Target, phosphoribosyl-AMP cyclohydrolase from a Calditrichota bacterium: MSFLRKKKHGSNGHGARQGSGEFVLDDEHQVVLNSRGLVPVVLQDIISDEVLHLGYMDRWALNSTLEEKTVYYYRRSSGRLEKFGEKKGLEYEVKSIKLDRSRRSILMKVLSRDESTVIESSFIHEIEVLTER

Starting antibody Fv: VH: EVQLQESGPSLVKPSQTLSLTCSVTGDSITRIFLSWIRKFPGNKLEYMGYIRPSGSPTYHPSLKSRISITRDTSKNQHYLQLSSVTTEDTATYYCANIYFDYWGEGTLVTVSA VL: DIVLTQSPATLSVTPGDSVSLSCRASQSVSNMLHWYQQKSHESPRLLIKYATNLESGIPSRFSGSGSGTDFTLSINSVETEDFGMYFCQQDSTDYWTFGGGTKLEIK

Predicted complex (target, then binder):
């Protein structure tokens, strides 16, 4: 059985984009992939609520993520799929999935399969917020 | 960089099982999708199936009764088996990643009596 | 079972000509249509993905257009290294298919 069904949304005027395609998540939900076949995904730690990463998924990353409940993402610089955290010896379990209002981005709440390990957010460069001028 | 190389016999008799190996260097097969494609005489390409990083395969329906794609993670290889071959299975067999931007060199397999 | 029909089957040209190769799908594949080149005794080489996106390292004389059912690969000013077979491929479902190919040959 395949979770992947690519179809153009059949209803004119309902937001299906010419040339971008859709990825069906379940009977009632789909995401809109951009013109390169990607959707941005925010990964958030389910325990701390810390945003860990902003990455991209293509249809293959989505397929593997949904089938295994383990976060895969598409690394644009290499053109390959990777497991999130694998270079640090970690795997992340998907605990929940939400779409934004337009169905063009995904929020995934995730949990490290190794409970003893704390991952750091990839958002590490702090910039001082300047007030008016 | 990922490199793919097919190996196996070049001649197989009808009714036998064709068995091919794809050896992978430059990355672990536990991180990538790998697929098998064949090119018939006359230049027709046919997708056969792929195997996920988890090891779970997906097969083209026209081949599902005859095909098996498996792997050995310790050798970093994946394998194609196609049973009950006929002369119509004569083709050049390729392994490739799921995005088809990395292909092996291909290996010609002739099925003849 | 999406059939991709490529035309013409053979296209004979002189280096410097500009050409267009057609791929038509039996049903909509959205933008999930990709183009490959295969020269004699070589493995296929990805040129264009998602109908219009030029693969890194491919010369800019190649371009792709179209969506849905009608797709075109264009080569502006053909060079001698461009002769060979060209295939389209769709992956809008798990059951990928390839077109029958267009042979680009020297006139």
């Amino acid at each position: 059985m395949s979770f992947l069904r690519k179809k153009k949304h059949g209803s004119n005027g309902h937001g299906a984009r010419q040339g971008s395609g859709e990825f069906v998540l379940d009977d009632e939900h789909q995401v809109v992939l951009n013109s390169r076949g990607l959707v941005p995904v925010v990964l958030q730690d389910i325990i701390s609520d810390e945003v860990l990463h902003l990455g991209y998924m293509d249809r293959w990353a989505l397929n593997s993520t949904l089938e295994e409940k383990t976060v895969y993402y598409y690394r644009r610089s290499s053109g390959r799929l990777e497991k999130f955290g694998e270079k640090k010896g970690l795997e992340y379990e998907v605990k929940s999935i939400k779409l934004d209002r337009s169905r063009r981005s995904i929020l995934m709440k995730v949990l490290s399969r190794d409970e003893s390990t704390v991952i750091e957010s990839s958002f590490i460069h702090e910039i001082e917020v300047l007030t008016e001028r | 960089e990922v490199q793919l190389q097919e190996s196996g016999p070049s001649l197989v008799k009808p009714s036998q099982t064709l068995s091919l190996t794809c050896s992978v260097t430059g990355d672990s097969i536990t991180r990538i999708f790998l697929s098998w494609i064949r090119k018939f005489p006359g230049n027709k390409l046919e997708y056969m199936g792929y195997i996920r990083p988890s090891g779970s395969p997906t097969y083209h329906p026209s081949l599902k009764s005859r095909i098996s794609i498996t792997r050995d993670t310790s050798k970093n290889q994946h394998y194609l088996q196609l049973s009950s071959v006929t002369t119509e299975d004569t083709a050049t067999y390729y392994c490739a990643n799921i995005y088809f931007d990395y292909w092996g060199e291909g290996t010609l397999v002739t099925v003849s009596a | 079972d999406i059939v991709l029909t490529q035309s013409p089957a053979t296209l004979s040209v002189t280096p410097g000509d500009s050409v267009s190769l057609s791929c038509r799908a039996s049903q909509s594949v959205s933008n999930m249509l990709h183009w490959y080149q295969q020269k004699s005794h070589e493995s296929p080489r990805l040129l264009i993905k998602y109908a219009t996106n030029l693969e890194s390292g491919i010369p800019s004389r190649f371009s792709g257009s179209g969506s849905g059912t009608d797709f075109t690969l264009s080569i502006n000013s053909v060079e001698t290294e461009d002769f060979g077979m060209y295939f389209c491929q769709q992956d809008s479902t798990d059951y990928w298919t390839f077109g029958g190919g267009t042979k680009l040959e020297i006139k």

Heavy- and light-chain residues are prefixed H: and L:, target residues have no prefix, and numbering is sequential along each chain. All structures and outcomes were computed, not measured by experiment.

The site centred on a target helix bearing Trp60, which was surrounded by H:Phe33, H:Tyr50, H:Ile98, H:Tyr99 and L:Trp96. CDR-H2 faced Asn63, Glu67, Glu68 and Tyr72, while the light chain met Arg59 and the stretch from Ser35 to Gly37.

## Design 1

The first mutations were H:F33Y + H:S56R + L:S92Y. H:Phe33 had rested against Trp60 and Leu81, H:Ser56 had no stable contact, and L:Ser92 grazed Arg59. Grafting them onto the starting design greatly improved its predicted grip, and all were carried forward.

H:Tyr33 kept the ring contacts and added hydrogen bonds to Asn63, Ser64 and the helix backbone, although H:Arg52 lost its bond to Asn63. H:Arg56 formed a salt bridge with Glu67, and L:Tyr92 brushed Arg17 and Gln18. The added hydroxyl and complementary charge probably helped, but neither was tested alone.

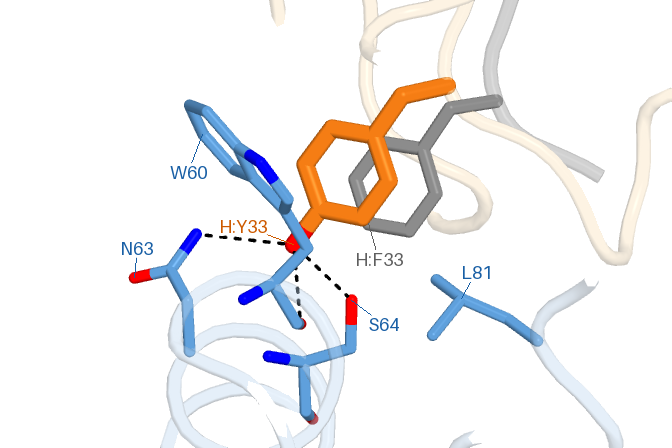
H:F33Y is shown with the old side chain in gray, the new one in orange, and target residues Trp60, Asn63, Ser64 and Leu81 in blue. Dashes in these pictures mark polar contacts in a single prediction; the text follows the consensus of the predictions, so the two can differ.

## Design 2

H:R31H + H:P53L + L:D91S altered the salt-bridge partners of Glu86 (H:Arg31) and Arg59 (L:Asp91), and the proline lying against Tyr72. Once these mutations were made, the predicted interaction was severely undermined, and they were dropped. The complex could not be modelled reliably, so the loss of charge pairing was only a possible cause.

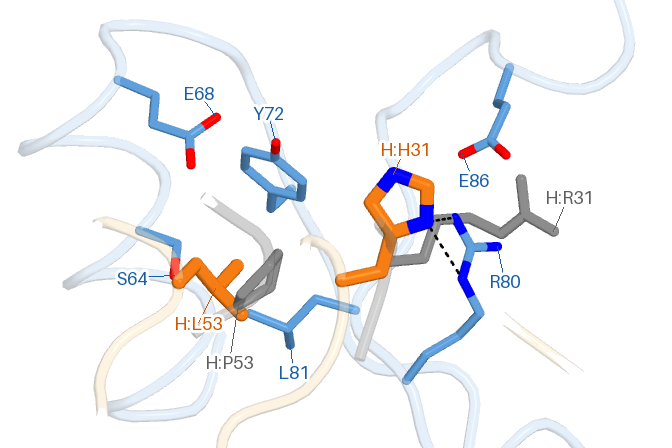
H:R31H and H:P53L are shown with Ser64, Glu68, Tyr72, Arg80, Leu81 and Glu86.

## Design 3

H:I32F + L:M32V replaced an isoleucine without lasting contacts and a methionine that now lay against Gly19. When the pair was introduced, the modelled complex was weaker than with the best design so far.

H:Phe32 reached Arg80, but L:Val32 made no stable contact, and the antibody shifted, losing packing at Glu86 and Tyr72. Either the added bulk or the shortened side chain could have moved it.

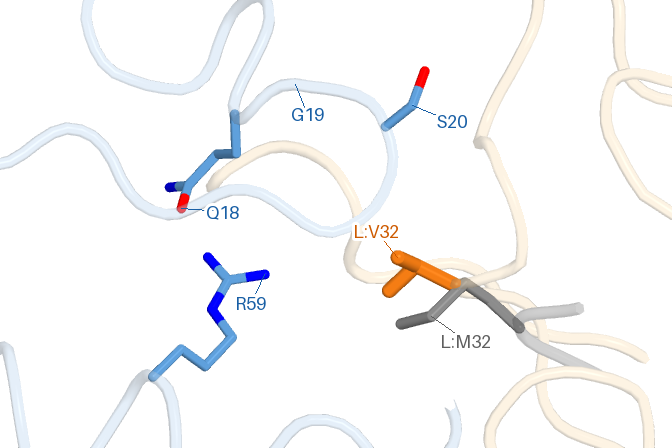
L:M32V is shown with Gln18, Gly19, Ser20 and Arg59.

## Design 4

H:P53A + L:M32P changed the residues touching Tyr72 and Gly19, respectively. In terms of predicted binding, this was a large step backward from the best design so far.

Neither new residue engaged the target. The antibody moved, and although L:Tyr92 gained contact with Gln18, hydrogen bonds from H:Tyr33 to the Trp60 backbone and from H:Ser54 to Glu67 disappeared. Because proline restricts the backbone, removing one and adding another may have reshaped both loops.

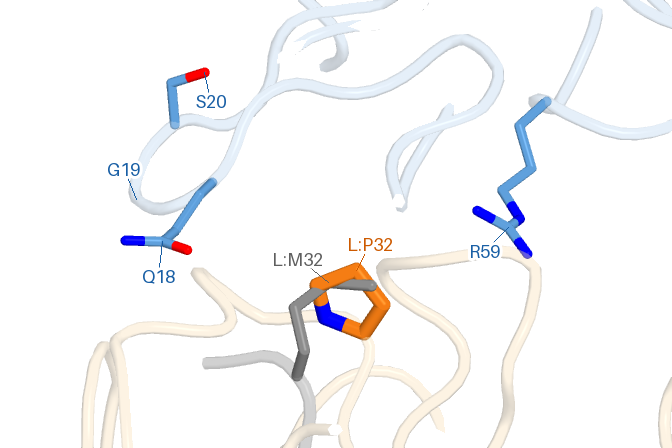
L:M32P is shown with Gln18, Gly19, Ser20 and Arg59.

## Design 5

Before H:Y33W + L:M32Y + L:Y92E, H:Tyr33 both packed against and hydrogen-bonded to the helix, L:Met32 touched Gly19, and L:Tyr92 skimmed Arg17 and Gln18. Grafting these mutations onto the best design so far greatly loosened its computed grip.

H:Trp33 touched Ser64 and Leu81 but lost Trp60 and the hydrogen bonds. L:Tyr32 made only glancing contacts, while L:Glu92 bonded to the backbone of Gln18 and Gly19. The antibody shifted and lost its Glu86 salt bridge, possibly because the larger indole fitted poorly in the tyrosine's place.

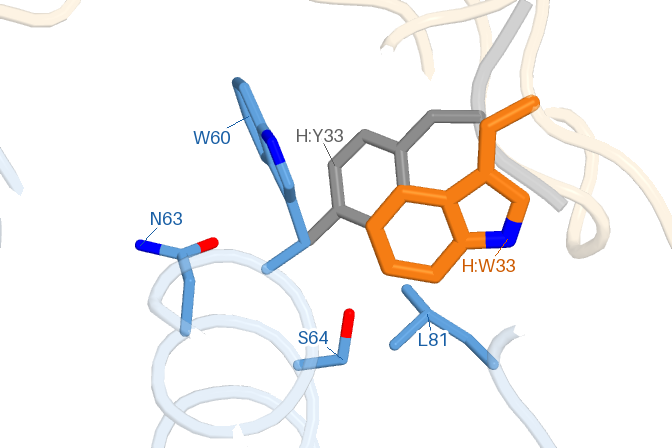
H:Y33W is shown with Trp60, Asn63, Ser64 and Leu81.

## Design 6

H:T30S + H:R56Y + H:Y102E replaced the arginine paired with Glu67 and two marginal residues, H:Thr30 near Tyr72 and Lys83, and H:Tyr102 near Arg80. Once they were replaced, the predicted interaction was undermined.

H:Ser30 remained marginal and H:Tyr56 only grazed Glu67, whereas H:Glu102 and H:Asp101 gained salt bridges to Arg80. These apparently did not compensate for losing the charge pair at Glu67.

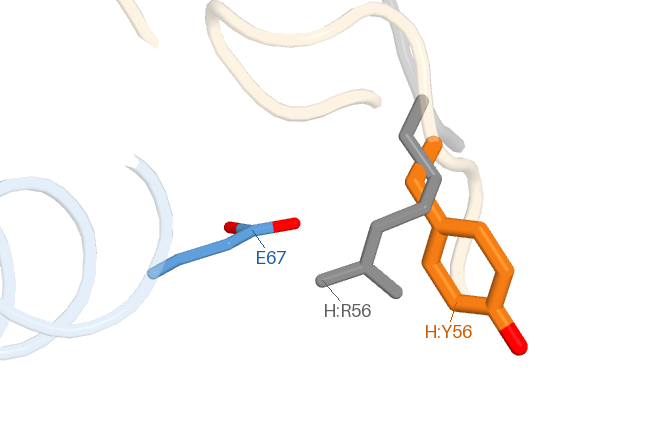
H:R56Y is shown with Glu67.

## Design 7

H:Y33L + L:D91E + L:D94S changed the tyrosine bonded to the helix, the aspartate paired with Arg59, and an aspartate just reaching Gln18. With these mutations, the complex was predicted to be much weaker. No dependable binding geometry emerged, so contacts could not explain the result, although leucine's lack of a ring and hydroxyl may have contributed.

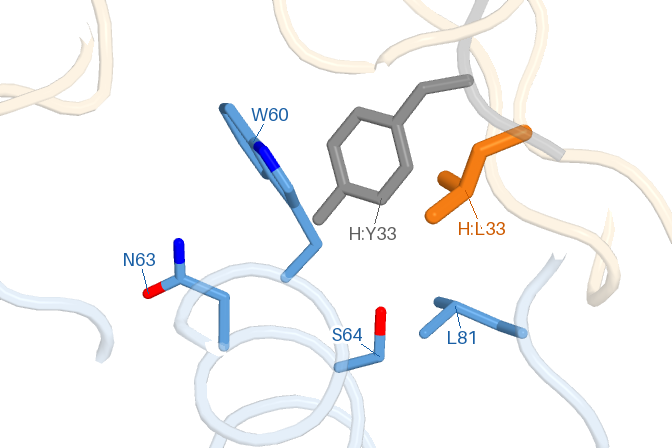
H:Y33L is shown with Trp60, Asn63, Ser64 and Leu81.

## Design 8

L:T52K + L:W96F replaced a threonine with no stable contact and a tryptophan lying against Trp60. In terms of predicted binding, the pair was an improvement over the best design so far, and both were carried forward.

L:Phe96 still met Trp60, and L:Lys52 found no lasting partner, so their contacts did not explain the gain. A smaller ring may have fitted more easily, but the lysine could also have contributed.

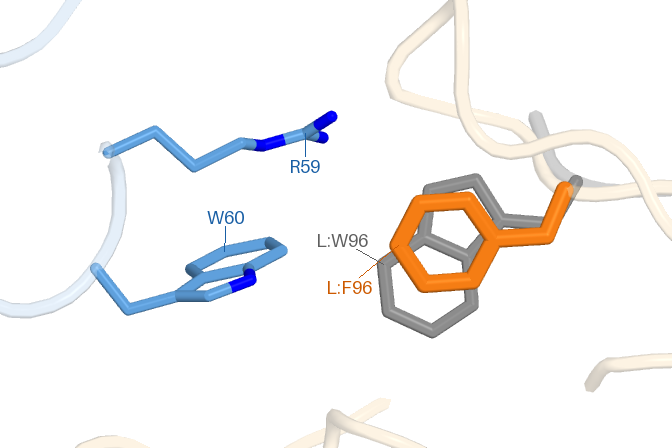
L:W96F is shown with Arg59 and Trp60.

## Design 9

In H:T30K + H:I32F + H:Y99H, the first two positions had little or no contact, whereas H:Tyr99 hydrogen-bonded to Asp58 and lay against Asp58, Trp60 and Tyr74. Grafting the set onto the best design so far loosened its modelled grip, and it was discarded.

H:His99 bonded to Asp58 and Tyr74 but no longer packed against Asp58, and H:Lys30 stayed free. H:Phe32 met Gly79 and Arg80 as the antibody shifted and lost packing at Glu86 and Tyr72. The resemblance to Design 3 suggested that this phenylalanine drew CDR-H1 toward Arg80.

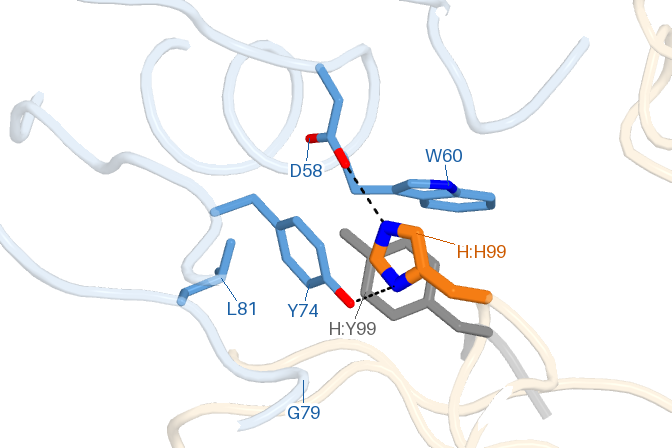
H:Y99H is shown with Asp58, Trp60, Tyr74, Gly79 and Leu81.

## Design 10

H:R31H + H:Y99H + L:D91S changed the partner of Glu86, the tyrosine at Asp58, and an aspartate that now held Arg59 only through its own backbone. Once these mutations were made, the computed interaction was undermined.

H:His31 bonded to Arg80 and the Leu81 backbone instead of Glu86, H:His99 kept the Asp58 hydrogen bond, and L:Ser91 scarcely reached Arg59. The antibody settled differently, losing CDR-H2 contacts with Glu67, Glu68 and Tyr72. New contacts around Arg80 again seemed a poor exchange.

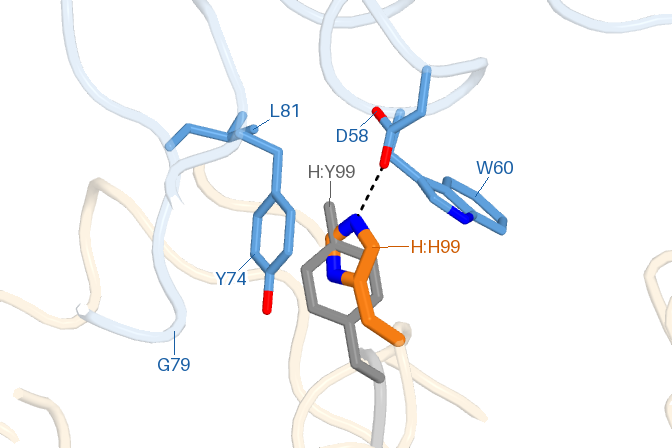
H:Y99H is shown among Asp58, Trp60, Tyr74, Gly79 and Leu81.

## Design 11

H:P53L + L:D91S replaced the proline against Tyr72 and the aspartate whose backbone bonded to Arg59. When the pair was introduced, the predicted complex was far weaker.

L:Ser91 kept the backbone bond, and H:Leu53 touched both Tyr72 and Leu81. However, the hydrogen bonds from H:Tyr33 to Asn63 and from H:Ser54 to Glu68 were lost, as was packing at Glu86. Leucine may have gained its contact by displacing its neighbours.

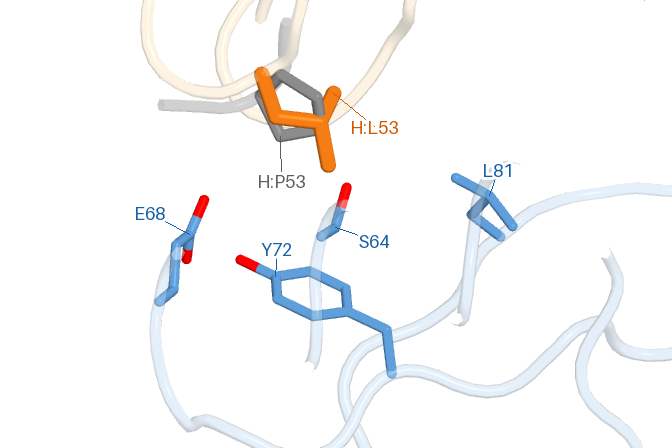
H:P53L is shown with Ser64, Glu68, Tyr72 and Leu81.

## Design 12

H:Y33D + H:R52Y + H:R56A replaced the tyrosine bonded to the helix, an arginine lightly touching Asn63 and Glu67, and the arginine paired with Glu67. For expected binding, this was a large step backward. No trustworthy placement was obtained, but adding an acid and removing two positive charges near Glu67 and Glu68 plausibly caused repulsion.

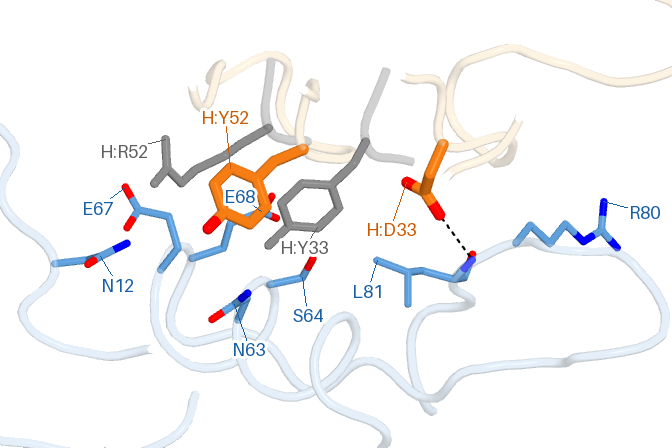
H:Y33D and H:R52Y are shown with target residues including Asn63, Ser64, Glu67 and Glu68.

## Design 13

Before H:Y50F + H:P53F + L:Y50W, H:Tyr50 lay against Trp60, H:Pro53 against Tyr72, and L:Tyr50 against Arg36 and Gly37. Grafting these mutations onto the best design so far sharply loosened its predicted grip.

H:Phe50 retained Trp60, and H:Phe53 spread across Ser64, Tyr72 and Leu81, but H:Ser54 lost Glu68. L:Trp50 kept only Arg36, which L:Asn53 no longer packed against. Crowding by either enlarged side chain was a likely cause.

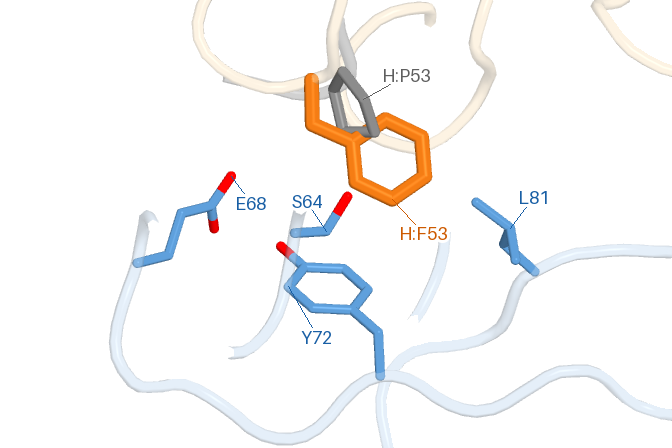
H:P53F is shown with Ser64, Glu68, Tyr72 and Leu81.

## Design 14

H:D27I + H:R52G + H:P53L changed an aspartate grazing Arg80, an arginine grazing Asn63 and Glu67, and the proline at Tyr72. Once they were changed, the modelled interaction was undermined.

H:Ile27 and H:Gly52 made no lasting contact. H:Leu53 touched Ser64 and Tyr72, while packing at Glu68 and Glu86 was lost. As in Design 11, a larger residue here appeared to disturb nearby contacts, although its effect was not isolated.

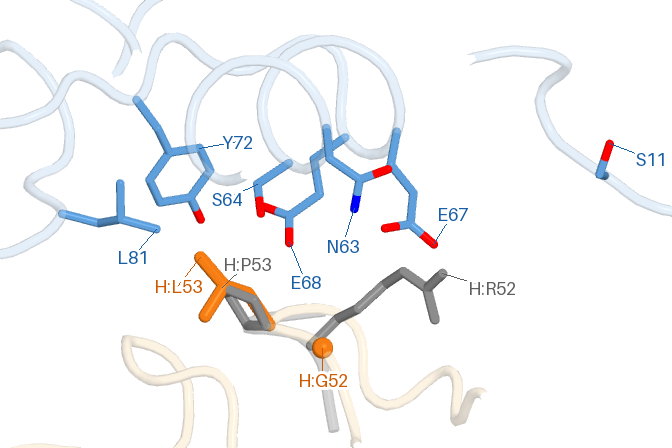
H:P53L and H:R52G are shown with target residues including Asn63, Ser64, Glu67, Glu68 and Tyr72.

## Final design and preferences of the site

Design 8 was the best overall: VH: EVQLQESGPSLVKPSQTLSLTCSVTGDSITRIYLSWIRKFPGNKLEYMGYIRPSGRPTYHPSLKSRISITRDTSKNQHYLQLSSVTTEDTATYYCANIYFDYWGEGTLVTVSA VL: DIVLTQSPATLSVTPGDSVSLSCRASQSVSNMLHWYQQKSHESPRLLIKYAKNLESGIPSRFSGSGSGTDFTLSINSVETEDFGMYFCQQDYTDYFTFGGGTKLEIK

It carried H:F33Y + H:S56R + L:T52K + L:S92Y + L:W96F and was predicted to bind far better than the starting antibody, with moderate confidence in the modelled interface.

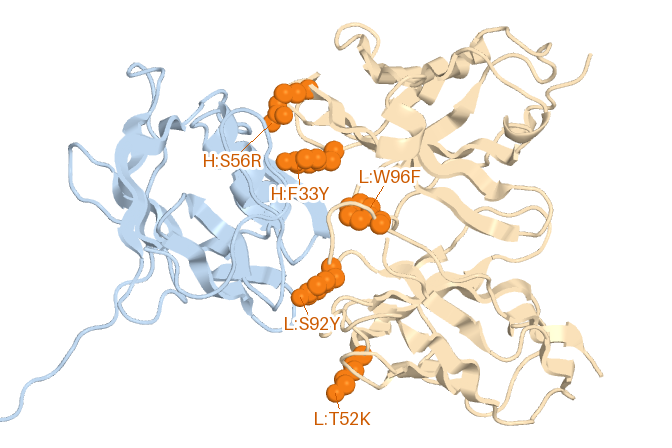
The final complex is shown with the target in pale blue, the antibody in pale orange, and side chains that differ from the start as orange spheres.

The predictions favoured aromatic and hydrophobic side chains around Trp60, supplied by H:Tyr33, H:Tyr50, H:Ile98, H:Tyr99 and L:Phe96. Tyrosine suited the positions that also had polar partners, with H:Tyr33 reaching Asn63 and Ser64, and H:Tyr99 reaching Asp58. Around this core they favoured complementary charges: H:Arg31 for Glu86, H:Arg56 for Glu67 and L:Asp94 for Arg59, which the backbone of L:Asp91 also held. Compact H:Pro53 and small, polar H:Ser54 fitted Tyr72 and the helix glutamates, while the ring of L:Tyr50 covered Arg36 and Gly37.

The predictions disfavoured designs that replaced H:Tyr33, H:Pro53, H:Tyr99, L:Met32 or L:Asp91, removed the paired arginines, or gained contacts at Arg80 at the expense of existing ones. Because mutations always came in groups, these preferences for individual positions remained inferences.